Target, an acylphosphatase-like domain-containing protein from Niabella: MITIEISIKGAPVHAAILEQLEQKARELSITGTLTRNSDGTSVLLSSGTEADVTNYVNWFENLSRQQGFRPEVKNIAFKAFYKFSVS

Starting nanobody: QVQLQESGGGLVMTGGSLRLSCAVSGRTDSINIVAWFRQAPGKEREFVSGMLWSFELTYSADSVKDRFTISRDKTKNTVYLQMNSLKPEDTAVYYCAAADYDDDPSTSPEERKYYWGQGTQVTVSS

Co-folded model of the target and the binder:
Amino acid sequence: MITIEISIKGAPVHAAILEQLEQKARELSITGTLTRNSDGTSVLLSSGTEADVTNYVNWFENLSRQQGFRPEVKNIAFKAFYKFSVS
Amino acid sequence: QVQLQESGGGLVMTGGSLRLSCAVSGRTDSINIVAWFRQAPGKEREFVSGMLWSFELTYSADSVKDRFTISRDKTKNTVYLQMNSLKPEDTAVYYCAAADYDDDPSTSPEERKYYWGQGTQVTVSS
């Protein structure tokens, strides 16, 4: 079990993208949070098995290229979450 | 076109260590994943360990994840596989491989279409 922090810059995360993040998280058994900051940046925390989180981050990287996001990835200490949630 | 050249294979005793290198050159701006695969005689090629290229986030097969570590040296554009606690069943030709970004982002790193290096032999003797 690992947690990956993704700092999202370059563009705001709009509602349609939020739905995709949540749906993909369910498909890959990812828990965590998406926090949207007032300055237009966002932080995505993703927890799961190493395989599932790597697949989720890879999927998100490909989405980011399409959307113009500039994600920055950081491995952090594992955090347990009940579900994937947006705030 | 990406070009991959493996080195560092050889003969090693059970319990020993070996570090493989993969020089990555050519068109590297579209690389999504660099990975190591291996193929033992009479067996299918199998995934060993992989790295998301831009993030350096890594994933290894369960059979090796406590013993093998994939890493990268950005200054030399080189990917490494550190293999520790080697066993005779690790004997194989090891291939470095790279995949470009995929039109279908749902494809897992293990299932991607790869460009392949020529391979390097690793032999673990008892």

The site is a helical face of the target, around Thr54 to Arg65, with strand residues Ile4, Pro71 and Val73 alongside. The nanobody reaches it with all three binding loops, CDR1, CDR2 and CDR3. Numbering runs sequentially along each chain and follows no antibody scheme. Nothing is measured in a lab: the structures are predicted, and each effect is judged by how the model rates the interface.

## Variant 1

Binder Ile33, in CDR1, only grazes target Asn58. What does Ile33 to Thr do?

Result: Predicted affinity is much lower, and the model cannot place the nanobody reliably. So faint a contact does not explain this; Ile33 may help shape the loop.

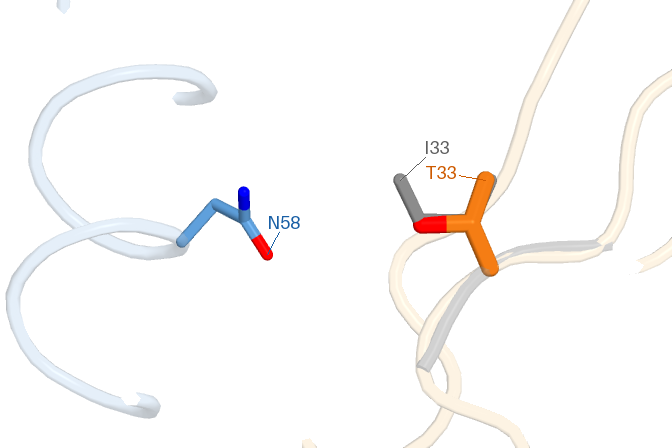
Ile33 to Thr near target Asn58, overlaid on the earlier pose, with the old side chain gray, the new one orange and the target blue. The close-ups each come from a single predicted structure, whose polar contacts are dashed; some don't hold up in repeat predictions, and the text doesn't count them.

## Variant 2

In CDR3, Tyr101 hydrogen-bonds to target Glu61 and lies against Glu61 and Arg65. How does Tyr101 to Arg fare?

Result: Much lower predicted affinity comes with an uncertain pose. Arginine could pair with Glu61, but it lacks the ring and may be repelled by Arg65.

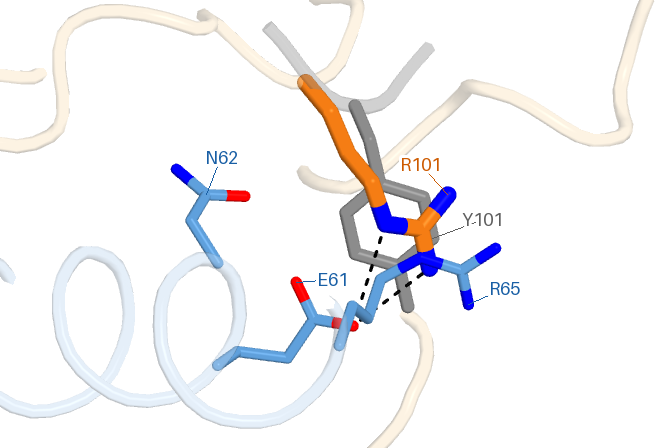
Tyr101 to Arg, with target Glu61, Asn62 and Arg65.

## Variant 3

Asp102, in CDR3, makes marginal contact with target Asn62. What follows from Asp102 to Val?

Result: Predicted affinity is higher, making this the best design so far. Val102 rests against Asn62 and hydrogen-bonds to it through the backbone, while binder Phe55 loses contact with target Pro71. An uncharged side chain may let the loop settle closer.

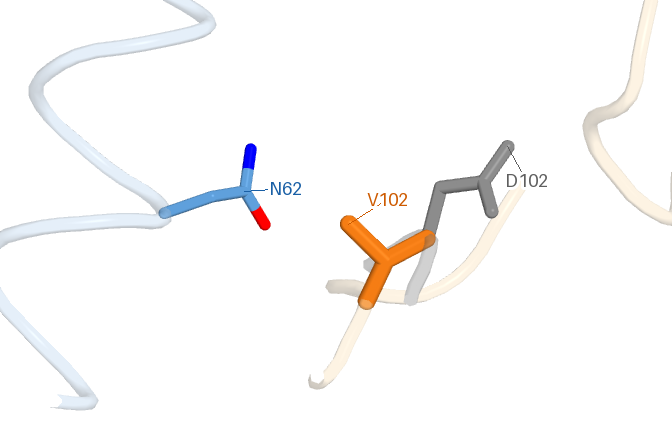
Asp102 to Val beside target Asn62.

## Variant 4

Binder Val102 holds target Asn62, and Pro105 in the same loop meets target Asn62, Leu63 and Gln66. What happens with Val102 to Phe plus Pro105 to Val?

Result: The pair has far lower predicted affinity and no dependable pose. Added bulk or the loss of proline's rigidity could be responsible.

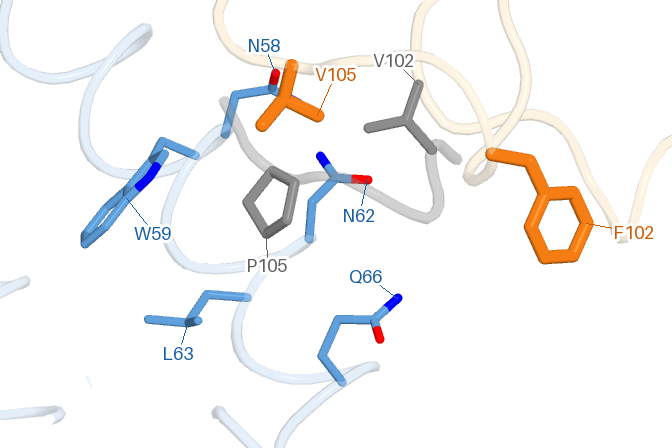
Val102 to Phe and Pro105 to Val, overlaid on the earlier pose, with target Asn58, Trp59, Asn62, Leu63 and Gln66.

## Variant 5

In CDR3, the backbone of Asp103 hydrogen-bonds to target Gln66, and Arg112 brushes target Asn58. What about Asp103 to Gln with Arg112 to Gly?

Result: Predicted affinity is far lower, and the nanobody's placement becomes uncertain. Each mutation removes a charge, and glycine adds flexibility, so either might unsettle the loop.

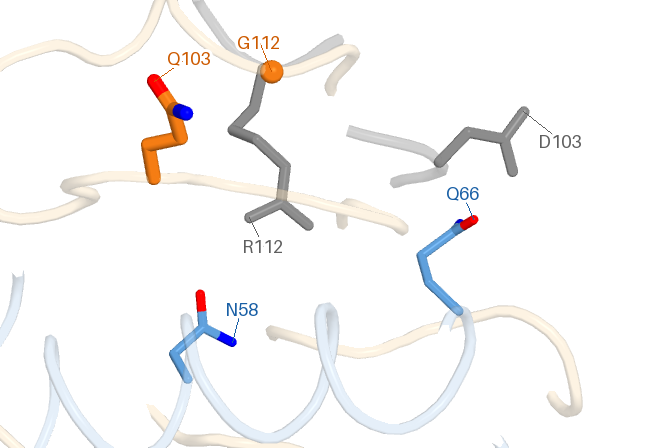
Asp103 to Gln and Arg112 to Gly, overlaid on the earlier pose, with target Asn58 and Gln66.

## Variant 6

Tyr59, in CDR2, lies against target Ala51 and Thr54. How does Tyr59 to Thr compare?

Result: It is much lower in predicted affinity, with no reliable docking. Threonine is probably too short to cover the stretch of helix that the ring spans.

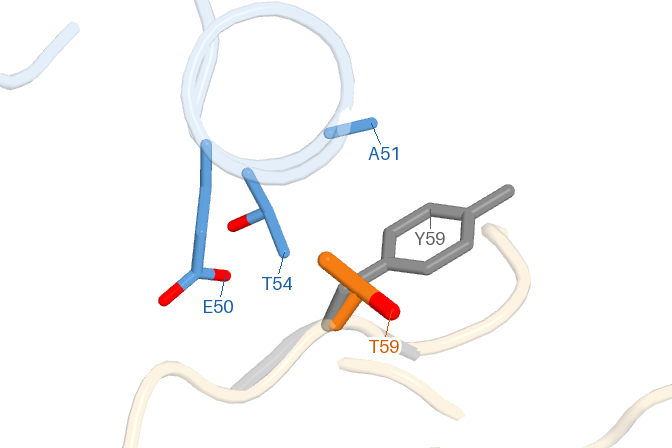
Tyr59 to Thr, overlaid on the earlier pose, with target Glu50, Ala51 and Thr54.

## Variant 7

Pro109, in CDR3, has no consistent contact with the target. What does Pro109 to Ile do?

Result: Predicted affinity is much higher, and Ile109 joins Val102 in the best design so far. It nestles against target Thr54, Asn55 and Asn58, and its backbone hydrogen-bonds to Asn55. Isoleucine offers a larger nonpolar side chain and the backbone NH that proline lacks, and both may help.

Elsewhere, binder Ile33 now presses on target Asn58, binder Tyr59 hydrogen-bonds to target Asn55, and binder Pro105 trades target Leu63 for Trp59. Binder Ser54 loses its hydrogen bond to target Glu61.

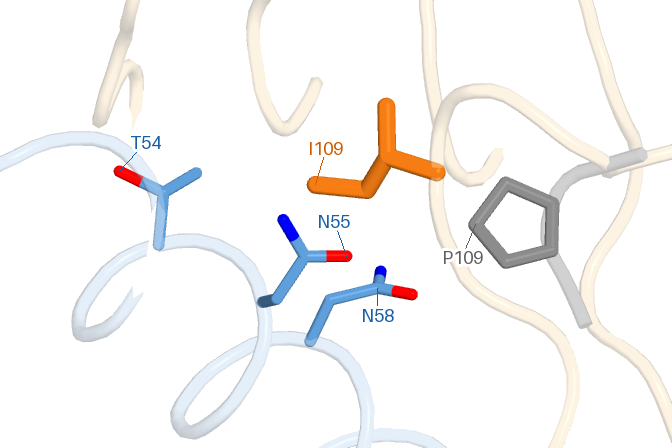
Pro109 to Ile, with target Thr54, Asn55 and Asn58.

## Variant 8

Ser54, in CDR2, now only skims target Glu61. What is the effect of Ser54 to Tyr?

Result: Predicted affinity is about the same, so serine stays. Tyrosine also just skims Glu61, suggesting that the ring has room but finds no useful partner.

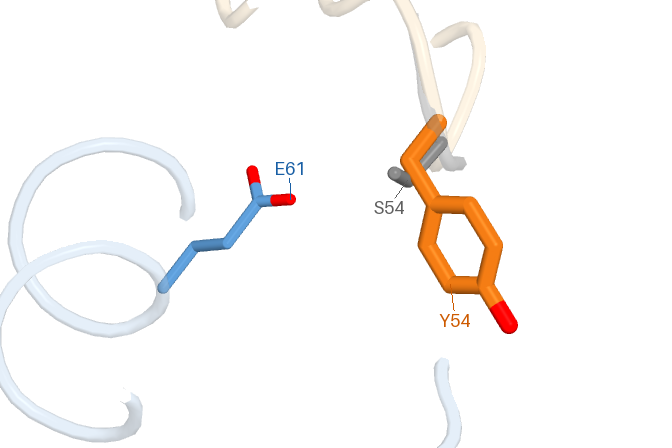
Ser54 to Tyr near target Glu61.

## Variant 9

Asp100, in CDR3, has no regular partner on the target. How does Asp100 to Glu fare?

Result: There is no appreciable change in predicted affinity, and Asp100 is kept. Glutamate preserves the charge and likewise fails to engage the target, which probably explains the tie.

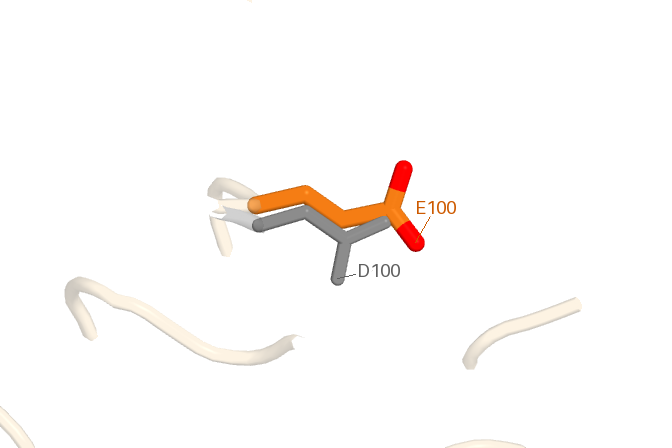
Asp100 to Glu, with no target residue near enough to draw.

## Variant 10

Binder Tyr101 still lies against target Glu61 and Arg65, hydrogen-bonding to the former. What follows from Tyr101 to Ser?

Result: Predicted affinity is far lower. Serine scarcely reaches Arg65. Binder Ser54 regains its bond to Glu61, but binder Asn32 and Tyr59 lose theirs to target Asn62 and Asn55, and binder Ile33 loosens from target Asn58. The ring seems to help seat the wider interface.

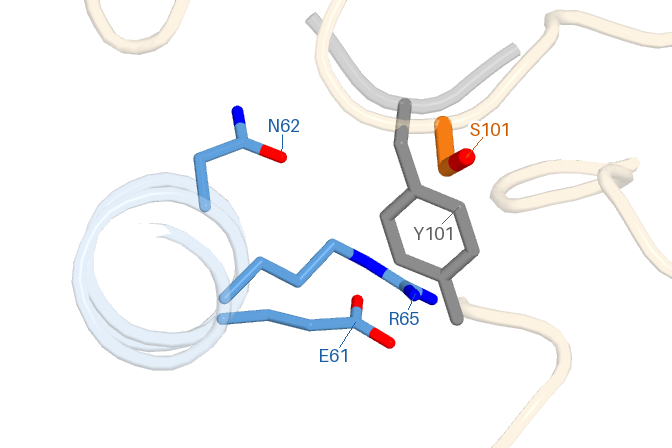
Tyr101 to Ser, with target Glu61, Asn62 and Arg65.

## Variant 11

Leu52, in CDR2, sits on target Thr54, Val57 and Asn58, and binder Arg112 now hydrogen-bonds to Asn58. What happens with Leu52 to Pro plus Arg112 to Asn?

Result: The variant has much lower predicted affinity and cannot be placed with confidence. Proline may distort CDR2, and asparagine may fall short of Asn58; their effects cannot be separated here.

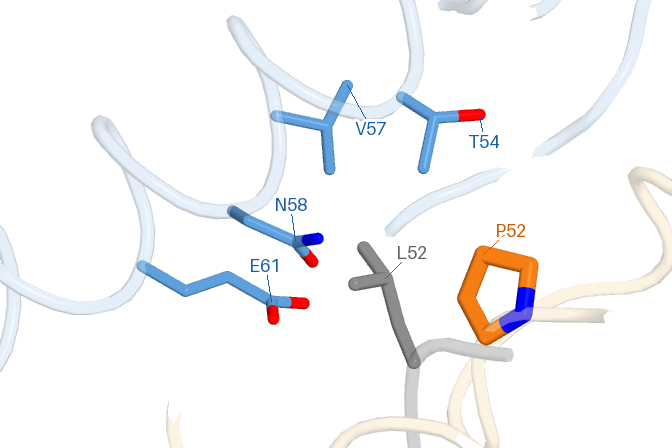
Leu52 to Pro, with target Thr54, Val57, Asn58 and Glu61.

## Variant 12

Binder Arg112 hydrogen-bonds to target Asn58. What does Arg112 to Thr do on its own?

Result: Predicted affinity is much lower. Thr112 makes no lasting contact with the target, so arginine's reach or charge appears to matter. Losing it may also have contributed in variants 5 and 11.

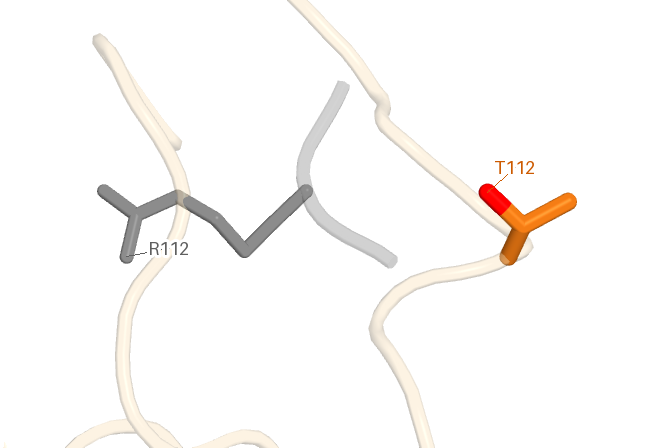
Arg112 to Thr, with the old binder overlaid on the new pose and no target residue near enough to draw.

## Variant 13

Binder Tyr101 has its hydrogen bond to target Glu61 and its packing against Glu61 and Arg65. How does Tyr101 to Phe compare?

Result: Predicted affinity is essentially unchanged, and tyrosine stays. Phenylalanine keeps the packing without the hydrogen bond. Together with the arginine and serine variants, this suggests that the ring matters and the hydroxyl is dispensable.

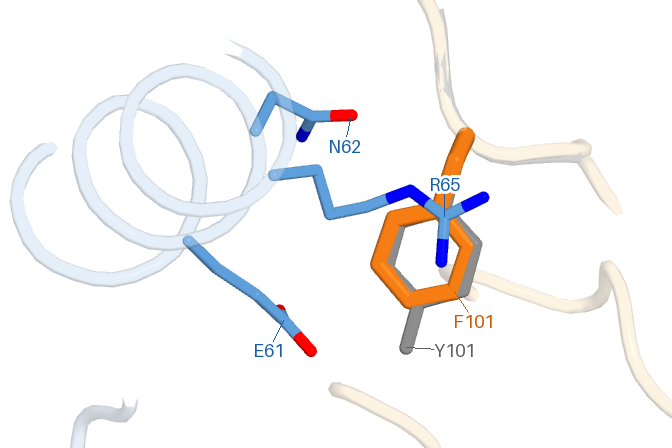
Tyr101 to Phe, with target Glu61, Asn62 and Arg65.

## Variant 14

Binder Ser54 grazes target Glu61, while binder Val102 meets target Asn62 through packing and a backbone hydrogen bond. What about Ser54 to Arg with Val102 to Asp?

Result: Higher predicted affinity makes this the best design so far, with both mutations kept. Arg54 forms a salt bridge with target Glu72 and hydrogen-bonds to the backbone of target Pro71. Asp102, the starting residue, keeps the backbone bond but gives up the packing. Arginine's reach to the strand is a plausible reason, though neither mutation is tested alone in this design.

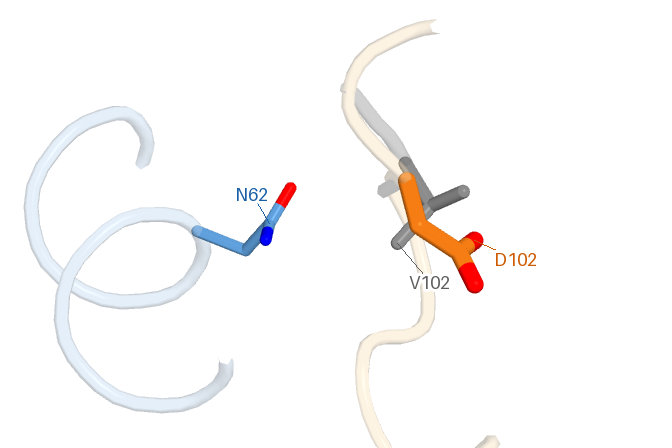
Val102 to Asp beside target Asn62.

## Variant 15

Leu57, in CDR2, tucks against target Ile4 and Val57. What is the effect of Leu57 to Trp?

Result: Predicted affinity is far lower, despite new contacts. Trp57 meets target Ile2, Ile4, Val73 and Asn75 and hydrogen-bonds to Thr54. Binder Arg54 and Lys65 gain salt bridges to target Glu61 and Glu50, and binder Tyr101 meets target Asn62.

However, binder Asn32 loses its hydrogen bonds to target Glu61 and Asn62, and binder Ile33 slips off target Asn58. The bulky ring may shift the nanobody at CDR1's expense.

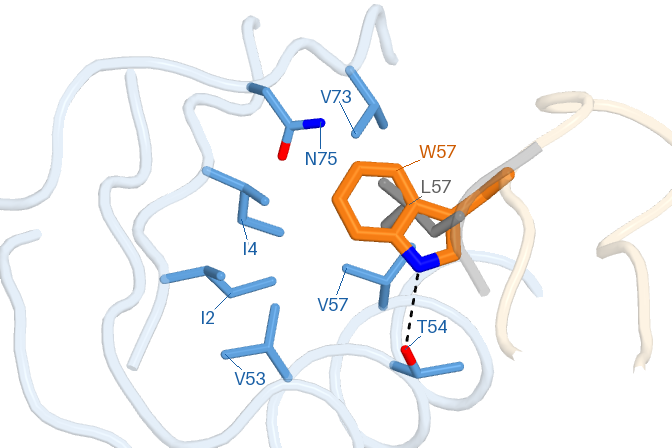
Leu57 to Trp, with target Ile2, Ile4, Val53, Thr54, Val57, Val73 and Asn75.

## Variant 16

Binder Leu57 contacts target Ile4 and Val57, and binder Ile109 sits on target Thr54, Asn55 and Asn58. How does Leu57 to Ala plus Ile109 to Phe fare?

Result: Together they give much lower predicted affinity and no trustworthy pose. Alanine may leave a gap, phenylalanine may crowd the helix, or both.

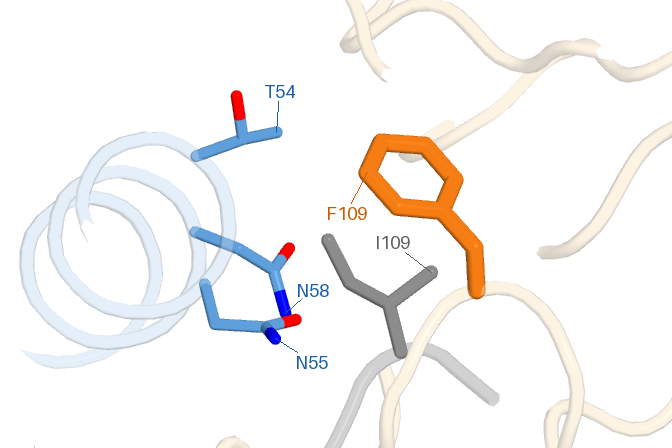
Ile109 to Phe, with target Thr54, Asn55 and Asn58.

## Variant 17

Binder Tyr59 covers target Glu50, Ala51 and Thr54 and hydrogen-bonds to Asn55; binder Pro105 rests on target Trp59 and Asn62. What follows from Tyr59 to Val with Pro105 to Ile?

Result: Predicted affinity is lower. Val59 keeps only Ala51 and Thr54, while Ile105 adds target Leu63. Binder Leu57 gains target Thr54, and binder Ile33 loses its packing against target Asn58. A cost from shortening Tyr59 would fit variant 6, but either mutation could contribute.

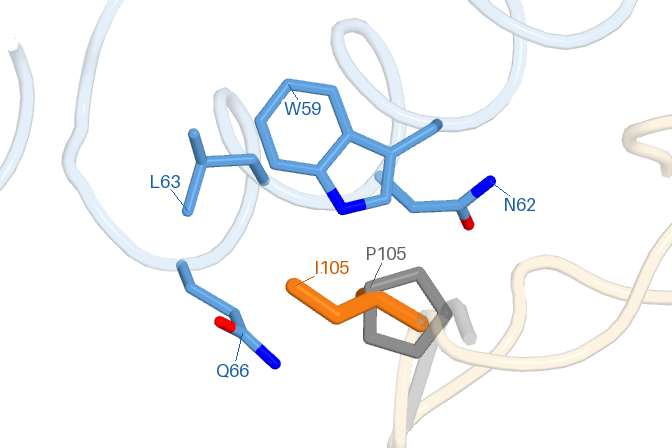
Pro105 to Ile, with target Trp59, Asn62, Leu63 and Gln66.

## Variant 18

Thr58, in CDR2, lightly touches target Glu50 and Thr54. What does Thr58 to Ser do?

Result: Predicted affinity holds roughly level, and threonine stays. Serine makes the same faint contacts, so the missing methyl group seems to contribute little.

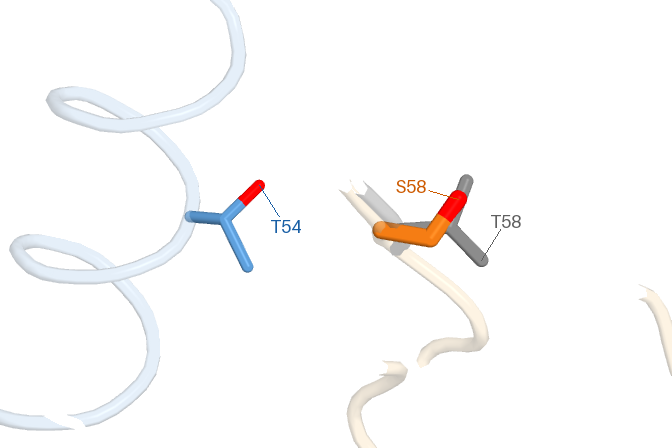
Thr58 to Ser near target Thr54.

## Variant 19

Binder Ile33 presses on target Asn58, and binder Thr58 brushes target Glu50 and Thr54. What happens with Ile33 to Pro plus Thr58 to Ile?

Result: This pair is far lower in predicted affinity. Ile58 gains a backbone hydrogen bond to Thr54, but Pro33 hardly reaches Asn58. Binder Asn32 and Asp102 lose their bonds to target Asn62, as does binder Asp103 to target Gln66. Proline may disturb CDR1 and neighbouring CDR3, in keeping with variant 1, though Ile58 could share responsibility.

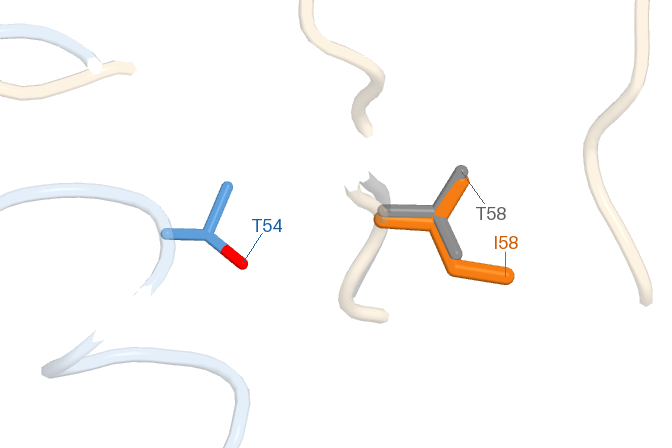
Thr58 to Ile near target Thr54.

## The final design

The best design overall is variant 14: QVQLQESGGGLVMTGGSLRLSCAVSGRTDSINIVAWFRQAPGKEREFVSGMLWRFELTYSADSVKDRFTISRDKTKNTVYLQMNSLKPEDTAVYYCAAADYDDDPSTSIEERKYYWGQGTQVTVSS

Its predicted affinity is much higher than the starting nanobody's, and its interface is modelled with confidence. It carries Ser54 to Arg and Pro109 to Ile, position 102 having returned to Asp.

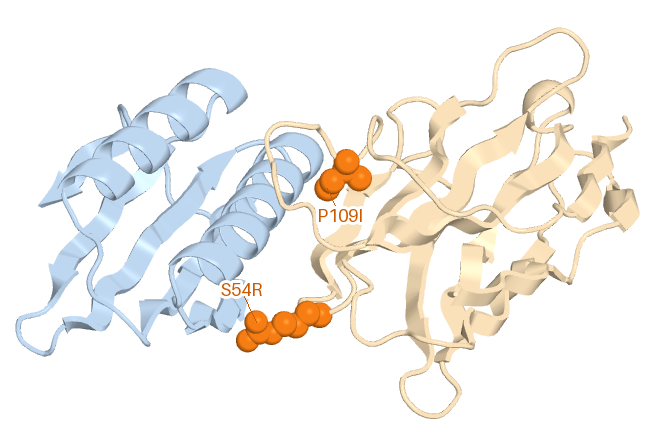
The final complex, with the target pale blue, the binder pale orange and the side chains that differ from the start as orange spheres.

## What this target wants

The predictions favor medium-sized nonpolar side chains against the helix around target Thr54 to Asn58. Binder Ile109 is the clearest case, accompanied by Ile33, Leu52 and Leu57. They also favor aromatic rings at either end: binder Tyr59 over target Ala51 and Thr54, and Tyr or Phe at binder position 101 against target Glu61 and Arg65.

Around this packing, the preferred design has polar links. Binder Asn32 bonds to target Asn58, Glu61 and Asn62, and the backbone at binder positions 102 and 103 bonds to target Asn62 and Gln66, near where binder Pro105 rests on target Trp59. Arginine is favored at binder position 112, and probably at 54, where it reaches target Glu72. Binder positions 58 and 100 tolerate the conservative swaps tried.

The predictions argue against removing the rings at binder positions 59 and 101, shortening Arg112, replacing Ile33 with Thr or enlarging Leu57 to Trp. Prolines at 33 and 52 are suspect, though tried only in pairs. Extra contacts appear to be a poor trade when they cost CDR1 its hold on the helix.